# Designing a minibinder against a Rhodospirillales phage tail assembly protein

A methionine projects from a helix of the target, a phage tail assembly protein from Rhodospirillales. Around it lie further methionines, a glutamate and an acidic turn between strands. The binder is an 81-residue helical miniprotein. All structures and binding outcomes here are computational predictions, not experimental measurements.

Target sequence: MDQTVRLRQAVQAHGKEIETLVLREPTGEDITVCGYPMKFGDGEAQPEAKAISKYIARLADVPPSTVKQLSTADYNECLMVIMGFFMPPESLQQNQTMGSA

Starting binder: SRELSREERDRLYAIVRRGVEASGSKKHFGFRQILHYVDAGEPIRYRETFIRLLEFLARRTKSPALREAARRAVEELRRLQ

Folding the sequences together gives this model.
Amino acid sequence: MDQTVRLRQAVQAHGKEIETLVLREPTGEDITVCGYPMKFGDGEAQPEAKAISKYIARLADVPPSTVKQLSTADYNECLMVIMGFFMPPESLQQNQTMGSA
Amino acid sequence: SRELSREERDRLYAIVRRGVEASGSKKHFGFRQILHYVDAGEPIRYRETFIRLLEFLARRTKSPALREAARRAVEELRRLQ
């Protein structure tokens, strides 16, 4: 399901100023290109910024230069959207360990 | 998501700050990101994702302090509507 992030600070993408990013749900191809967006260890899911930045560019269809313009607050909003795509539903988390950690 | 009352914010702040302290140098992402919203006086967006992250922590951590802080934070996040 696509998720919209309303930017607090507009950024330039494709020669235009934009105020929103629409992040589509990732596929297996996105994982192949970007890697997993987090590491698991000691019960923690630690975001991997390099992978997160690749997901923002691919899922929102913006150039890497646009991702570099994001304020910290707007970047963190996108990060939370992406983390949410990779967390299982609550009922499944009771008995599961996340992926490749 | 809605704005937190002052009491809700203060209670969540106290719980989450203990989680940050219990994390030590590891800086558990979920606690720090919740604290960011609380410090900014903003609604706690992504409440369900935070619950999932903190439940994973509570299940997997070997630290009793982190486990307790995570469980307390999950309980508090579930009360917020």
């Amino acid at each position: 399901m696509d998720q919209t992030v309303r930017l607090r600070q507009a950024v330039q993408a494709h020669g235009k100023e934009i105020e929103t990013l629409v992040l589509r749900e990732p596929t297996g191809e996105d994982i192949t290109v970007c890697g997993y967006p987090m590491k698991f260890g000691d019960g923690e899911a630690q975001p991997e910024a390099k992978a997160i930045s690749k997901y923002i560019a691919r899922l929102a269809d913006v150039p890497p230069s646009t991702v570099k313009q994001l304020s910290t607050a707007d970047y963190n909003e996108c990060l939370m959207v992406i983390m949410g795509f990779f967390m299982p539903p609550e009922s499944l988390q009771q008995n599961q360990t996340m992926g490749s950690a | 998501s809605r704005e937190l009352s002052r009491e809700e914010r203060d209670r969540l702040y106290a719980i989450v700050r203990r989680g940050v302290e219990a994390s030590g140098s590891k800086k558990h992402f979920g606690f720090r990101q919740i604290l960011h919203y609380v410090d900014a006086g903003e609604p706690i967006r992504y409440r369900e994702t935070f619950i999932r992250l903190l439940e994973f922590l509570a299940r997997r951590t070997k630290s009793p302090a982190l486990r307790e802080a995570a469980r307390r934070a999950v309980e508090e996040l579930r009360r917020l509507q």

Each round applies changes to the binder, always working from the best design so far.

## The acidic turn and the methionine patch

Round 1 combines K27→G, Q33→M, L57→Q and R60→N. Loop residue K27 has no steady partner, Q33 on helix 2 grazes target N76 and M80, and L57 and R60 on helix 3 rest on target G43. The modelled interaction gets stronger, and all four changes are kept. Binder M33 settles against target N76 and M80, while Q57 lacks the leucine's backbone hydrogen bond to G43. Better nonpolar packing may outweigh that loss, though no change is isolated.

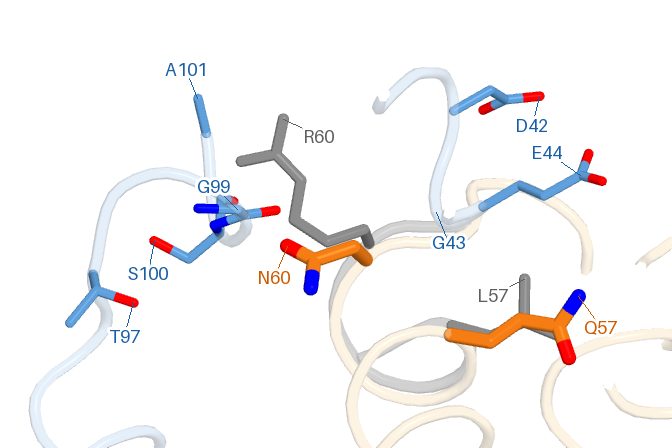
L57→Q and R60→N near target D42, G43 and E44, with old side chains gray, new ones orange and target residues blue. These views use one predicted model apiece and draw its polar contacts as dashes; the text counts only contacts that most of the models share.

Round 2 alters helix 3 with L53→F, F56→S, Q57→L and N60→Y. L53 touches target M87, F56 covers target F40, G43 and M87, and Q57 and N60 lie by G43. The set is predicted to impair binding severely and is dropped. Although F53 reaches target A45 and M83, S56 only brushes G43, so lost aromatic packing is a likely cost.

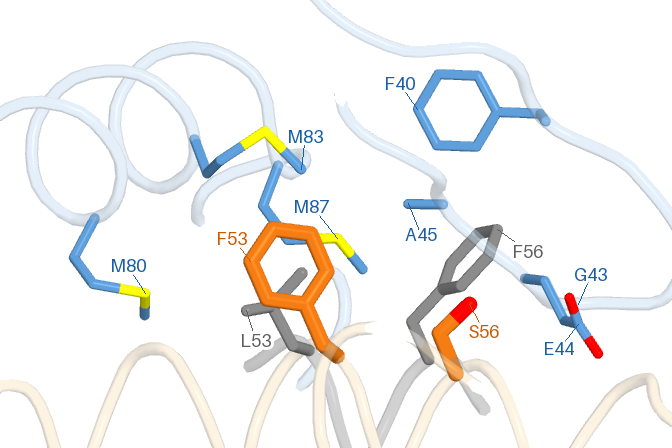
L53→F and F56→S with target F40, G43, A45, M83 and M87.

In round 3, Y37→E replaces a helix 2 residue hydrogen-bonded to target E77, and E42→R replaces a loop residue salt-bridged to target R8. The pair is predicted to destabilize the complex and is not kept. Each new side chain faces a like charge, which suggests repulsion.

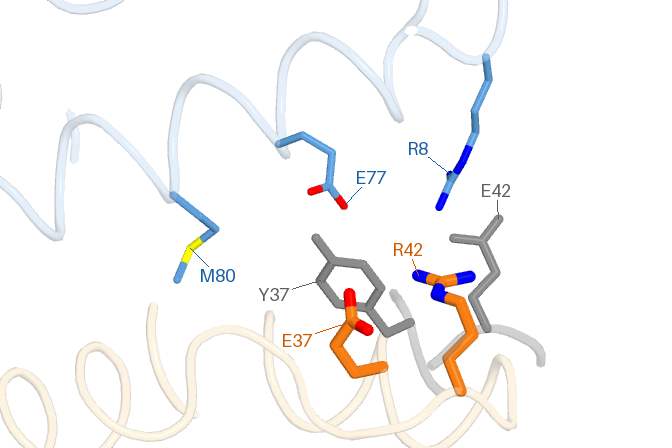
Y37→E and E42→R with target R8, E77 and M80.

Round 4 tries H28→G, in a loop against target E44, and T49→L, where helix 3 meets target M80, M83 and G84. Together they are predicted to be beneficial, and both carry forward. L49 extends to target M87, G28 makes a backbone hydrogen bond to E44, and binder T61 and K62 gain hydrogen bonds to target D42. Leucine plausibly suits the greasy methionines, while glycine may let the loop sit closer.

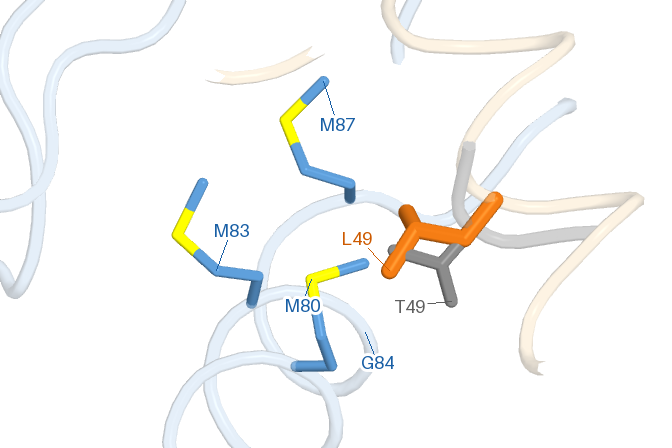
T49→L among target M80, M83, G84 and M87.

## The target helix and its polar rim

Round 5 pairs M33→H with R45→K. M33 lies against target N76 and M80, and loop residue R45 both leans on target E77 and forms a salt bridge with it. The modelled interaction gets weaker, so neither is retained. H33 loses N76, and K45 keeps the bridge without the packing. Either loss of contact could be responsible.

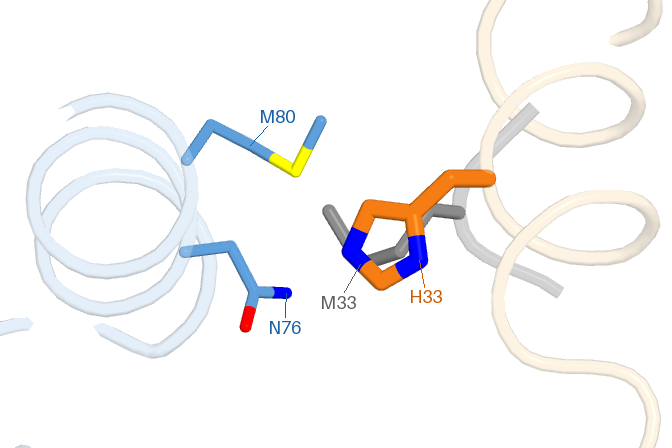
M33→H beside target N76 and M80.

R45→F, L49→K, Q57→E and K62→R make up round 6. Binder R45 pairs with target E77, L49 covers the methionines, Q57 touches target G43 and E44, and K62 bonds through the backbone to target D42. The combination is predicted to be very harmful and is discarded. No reliable binding arrangement emerges, so the new contacts are unknown. Burying lysine among methionines and removing a salt bridge are both plausible costs.

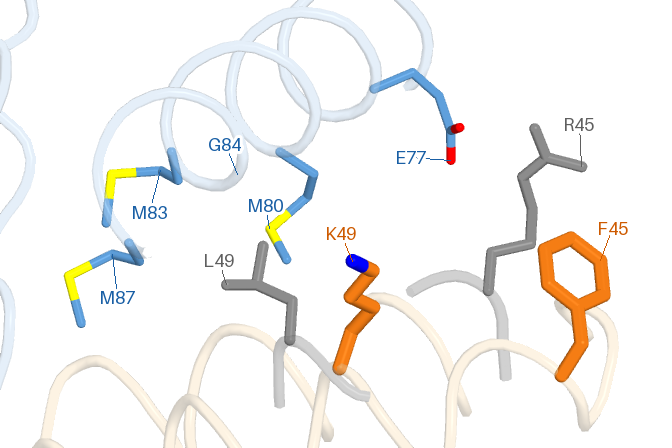
L49→K and R45→F, laid onto the earlier design's pose, with target E77, M80, M83 and M87.

Round 7 makes F29→Y and E42→S. F29 on helix 2 nestles against target P47, L79 and M80, while E42 pairs with target R8. These changes are predicted to impair binding and are set aside. Y29 loses M80, and serine cannot keep the salt bridge. The added hydroxyl may also fit poorly in nonpolar surroundings.

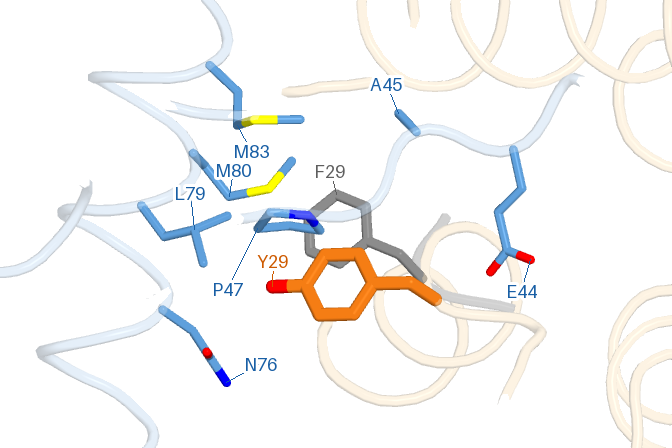
F29→Y with target P47, L79 and M80.

Round 8 introduces M33→L, against target N76 and M80, and K62→L, in the loop bonded to target D42. The modelled interaction gets much weaker, and the best design so far stands. Both leucines keep the same partners, so the contacts do not explain the result.

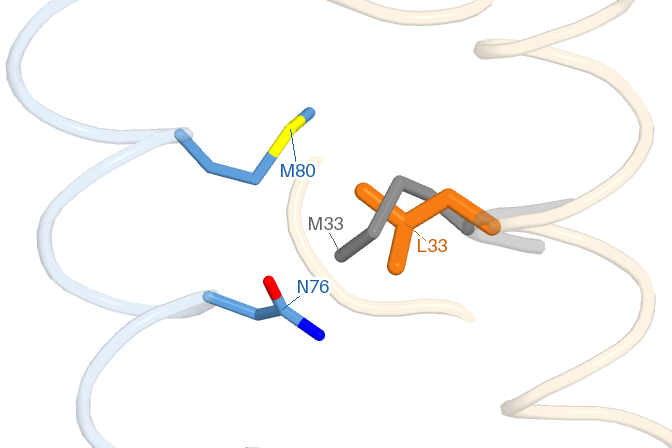
M33→L beside target N76 and M80.

In round 9, M33→T shortens the side chain resting on target N76 and M80, and N60→H replaces one that skims target D42 and G43. Predicted to be deleterious, the pair is dropped. H60 stays peripheral, T33 loses N76, and binder L49 loses target G84. Threonine may simply lack methionine's reach.

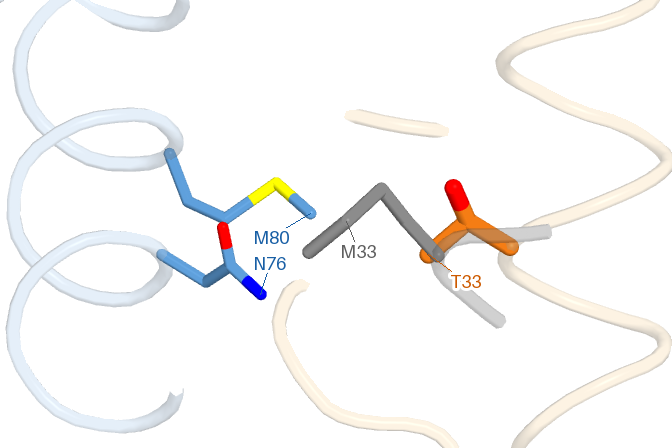
M33→T beside target N76 and M80.

## Helix 3 and the loop leading into it

Round 10 brings Y46→Q, R59→Q, N60→Q and L66→K. Loop residue Y46 hydrogen-bonds to target E77 and lies across E77 and M80. R59 has no steady partner, while N60 and helix 4's L66 graze the target's acidic turn. The set is predicted to destabilize the complex greatly and is not kept. Binder Q46 retains the hydrogen bond but loses packing against E77. The missing ring may cost more than is gained from K66's new salt bridge to target D42.

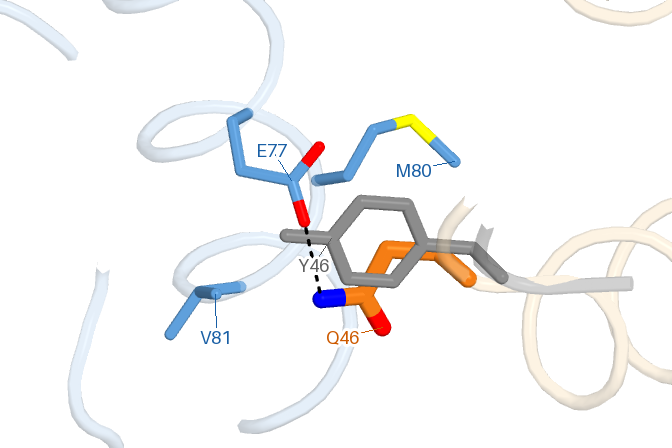
Y46→Q with target E77, M80 and V81.

Round 11 tests L53→T, which sits on target M87, with N60→S, at the fringe of target D42 and G43. The changes are predicted to be strongly deleterious and are left behind. T53 still touches M87, but binder T61 and K62 lose contacts with D42. A small, β-branched residue may support helix 3 and the following loop less well.

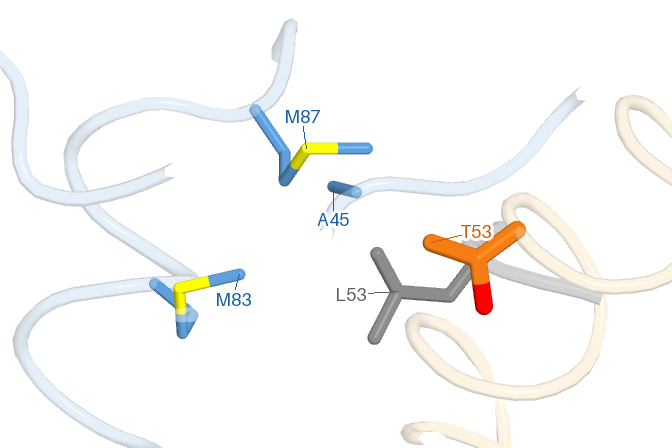
L53→T with target A45, M83 and M87.

Round 12 combines M33→F, Y46→N, Q57→R and R59→H. Binder M33 touches target N76 and M80, Y46 engages target E77 and M80, and Q57 meets target G43 and E44. R59 has no lasting contact. The modelled interaction gets far weaker, and none is retained. R57 gains a salt bridge to E44, but N46 loses E77, binder Y37 loses its hydrogen bond there, and L49 slips off target G84 and M87. Disruption along the target helix probably outweighs the new bridge.

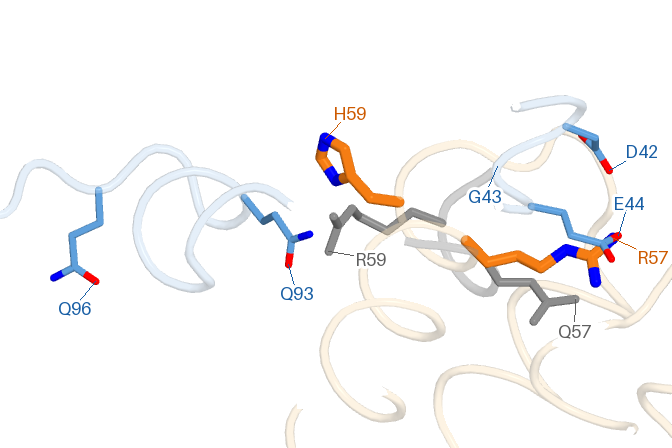
Q57→R and R59→H with target D42, G43 and E44.

Round 13 makes Y13→R on helix 1 and I44→L in the loop before helix 3. Neither original residue steadily touches the target. The pair is predicted to improve binding and joins the best design so far. The new residues also lack steady target contacts, yet binder H36 now hydrogen-bonds to target N76, and Y37 reaches target M80. An indirect adjustment of helix 2 is possible.

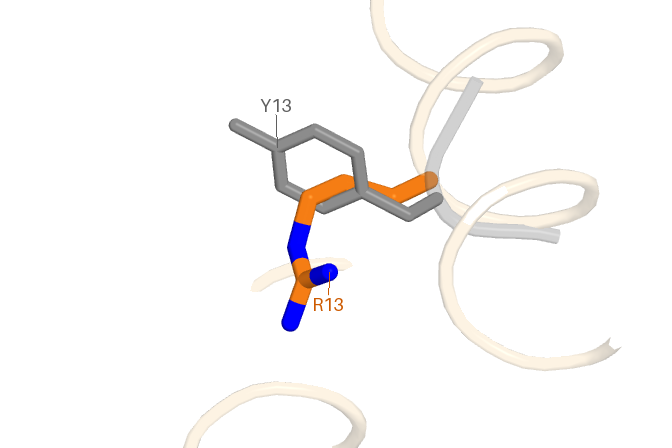
Y13→R, with no target residue close enough to be drawn.

## The aromatic side chains of helices 2 and 3

In round 14, F29→T replaces the ring on target P47 and L79, and F56→S replaces the ring against target F40 and G43. This is predicted to be highly harmful, so both phenylalanines stay. T29 adds a hydrogen bond to target E44 but loses L79, and S56 loses F40. Small polar groups apparently cannot replace that nonpolar surface.

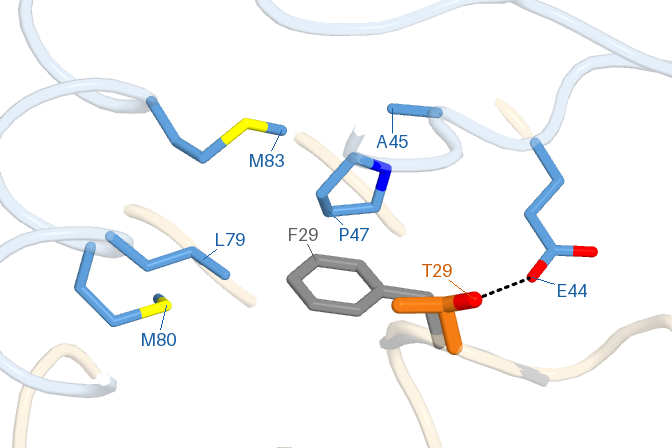
F29→T with target E44, P47 and L79.

Round 15 applies H36→L, Y37→N, E55→L and Q57→H. H36 and Y37 hydrogen-bond to target N76 and E77 respectively, E55 has no steady partner, and Q57 rests on target G43 and E44. The modelled interaction gets weaker, and the set is dropped. H57 keeps its neighbours, but L36 and N37 disengage, making the lost helix 2 contacts the likeliest cause.

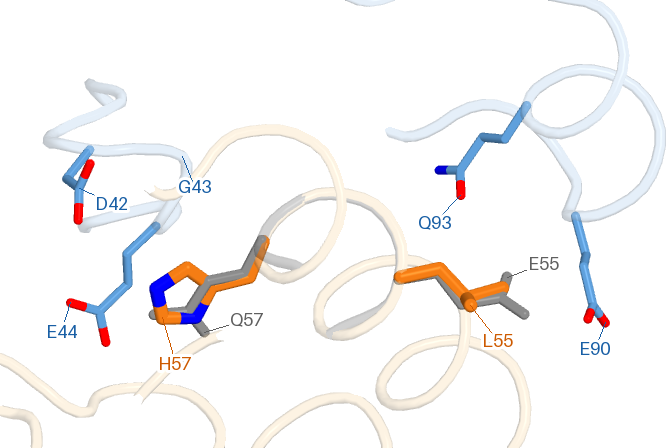
Q57→H and E55→L near target G43 and E44, with the old binder laid onto the new pose.

Round 16 couples F50→E, on target M80, with N60→S, loosely beside target D42 and G43. The pair is predicted to impair binding sharply and is discarded. E50 still meets M80, but binder H36, Y37 and R45 all lose packing, despite a new salt bridge from R78 to target E90. A carboxylate is probably costly to bury against methionine.

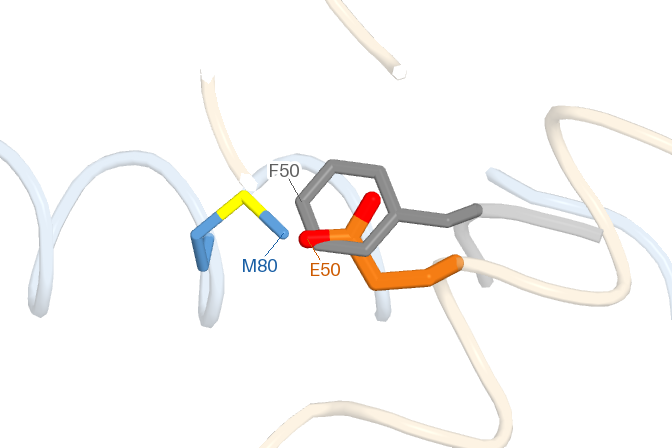
F50→E beside target M80.

Round 17 tries F50→H, again on target M80, and L66→Y, where leucine brushes target D42. They are predicted to destabilize the complex markedly, and neither is kept. H50 retains M80 and Y66 reaches target E44, while binder Q57 and T61 lose packing at the acidic turn. Histidine, like glutamate, may be too polar here, though Y66 could contribute.

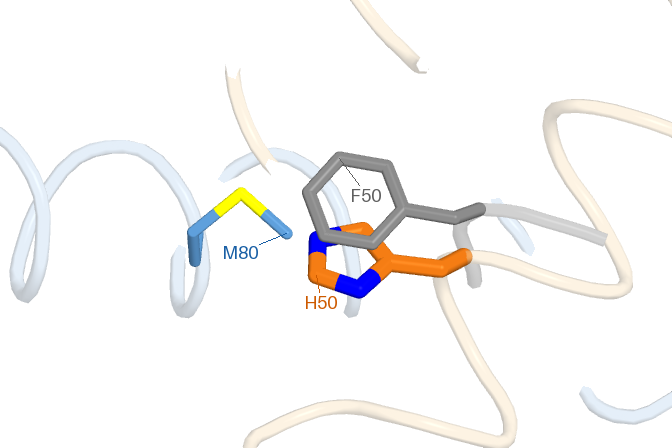
F50→H beside target M80.

Round 18 makes L49→F, over target M80, M83, G84 and M87, and F56→Y, against target F40 and G43. The changes are predicted to be harmful and are not adopted. F49 loses G84, while Y56 keeps its partners. A rigid ring may fit the hollow at that glycine less closely than leucine.

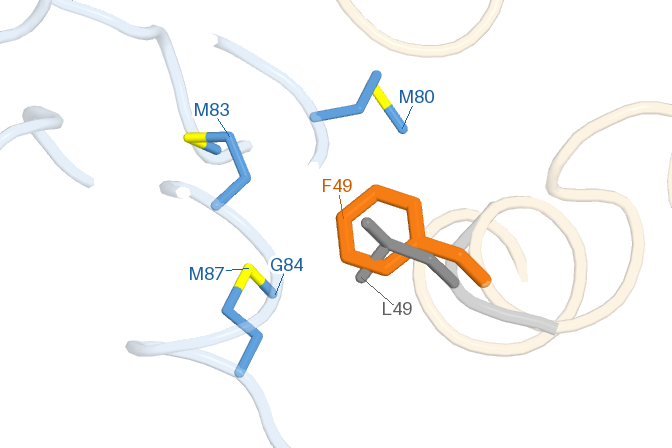
L49→F among target M80, M83, G84 and M87.

## The interface as a whole

The best design overall comes from round 13 and is predicted to bind far better than the start. It carries Y13→R, K27→G, H28→G, Q33→M, I44→L, T49→L, L57→Q and R60→N.

Final binder: SRELSREERDRLRAIVRRGVEASGSKGGFGFRMILHYVDAGEPLRYRELFIRLLEFQARNTKSPALREAARRAVEELRRLQ

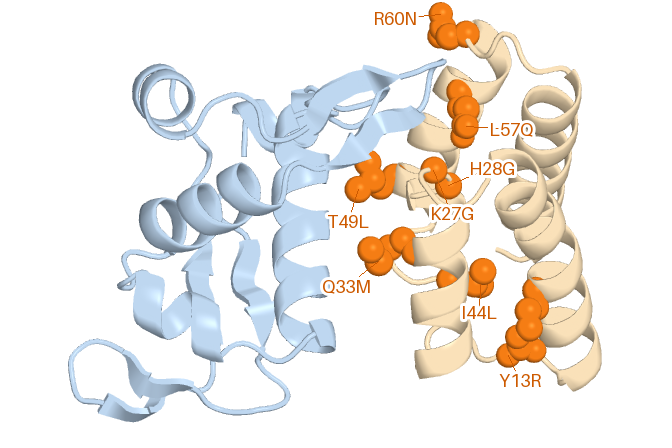
The final complex, with the target pale blue, the binder pale orange and side chains that differ from the start as orange spheres.

The predictions favor a nonpolar cover for the target's methionines, supplied by binder L49, F50 and L53. Flanking it, F29 rests on target P47 and L79, and F56 on target F40. At binder position 33, beside target N76, designs with methionine fare best.

Along the rim, the models favor complementary polar groups: binder H36 for target N76, binder Y37, Y46 and R45 for target E77, and binder E42 for target R8. The acidic turn is held by hydrogen bonds from binder G28, F29, T61 and K62, mostly through the backbone.

Because the changes come in groups, each preference is an inference. Taken together, the predictions argue against charged or polar replacements over the methionines, small side chains in place of the interface's aromatic rings, and like charges facing target E77 or R8.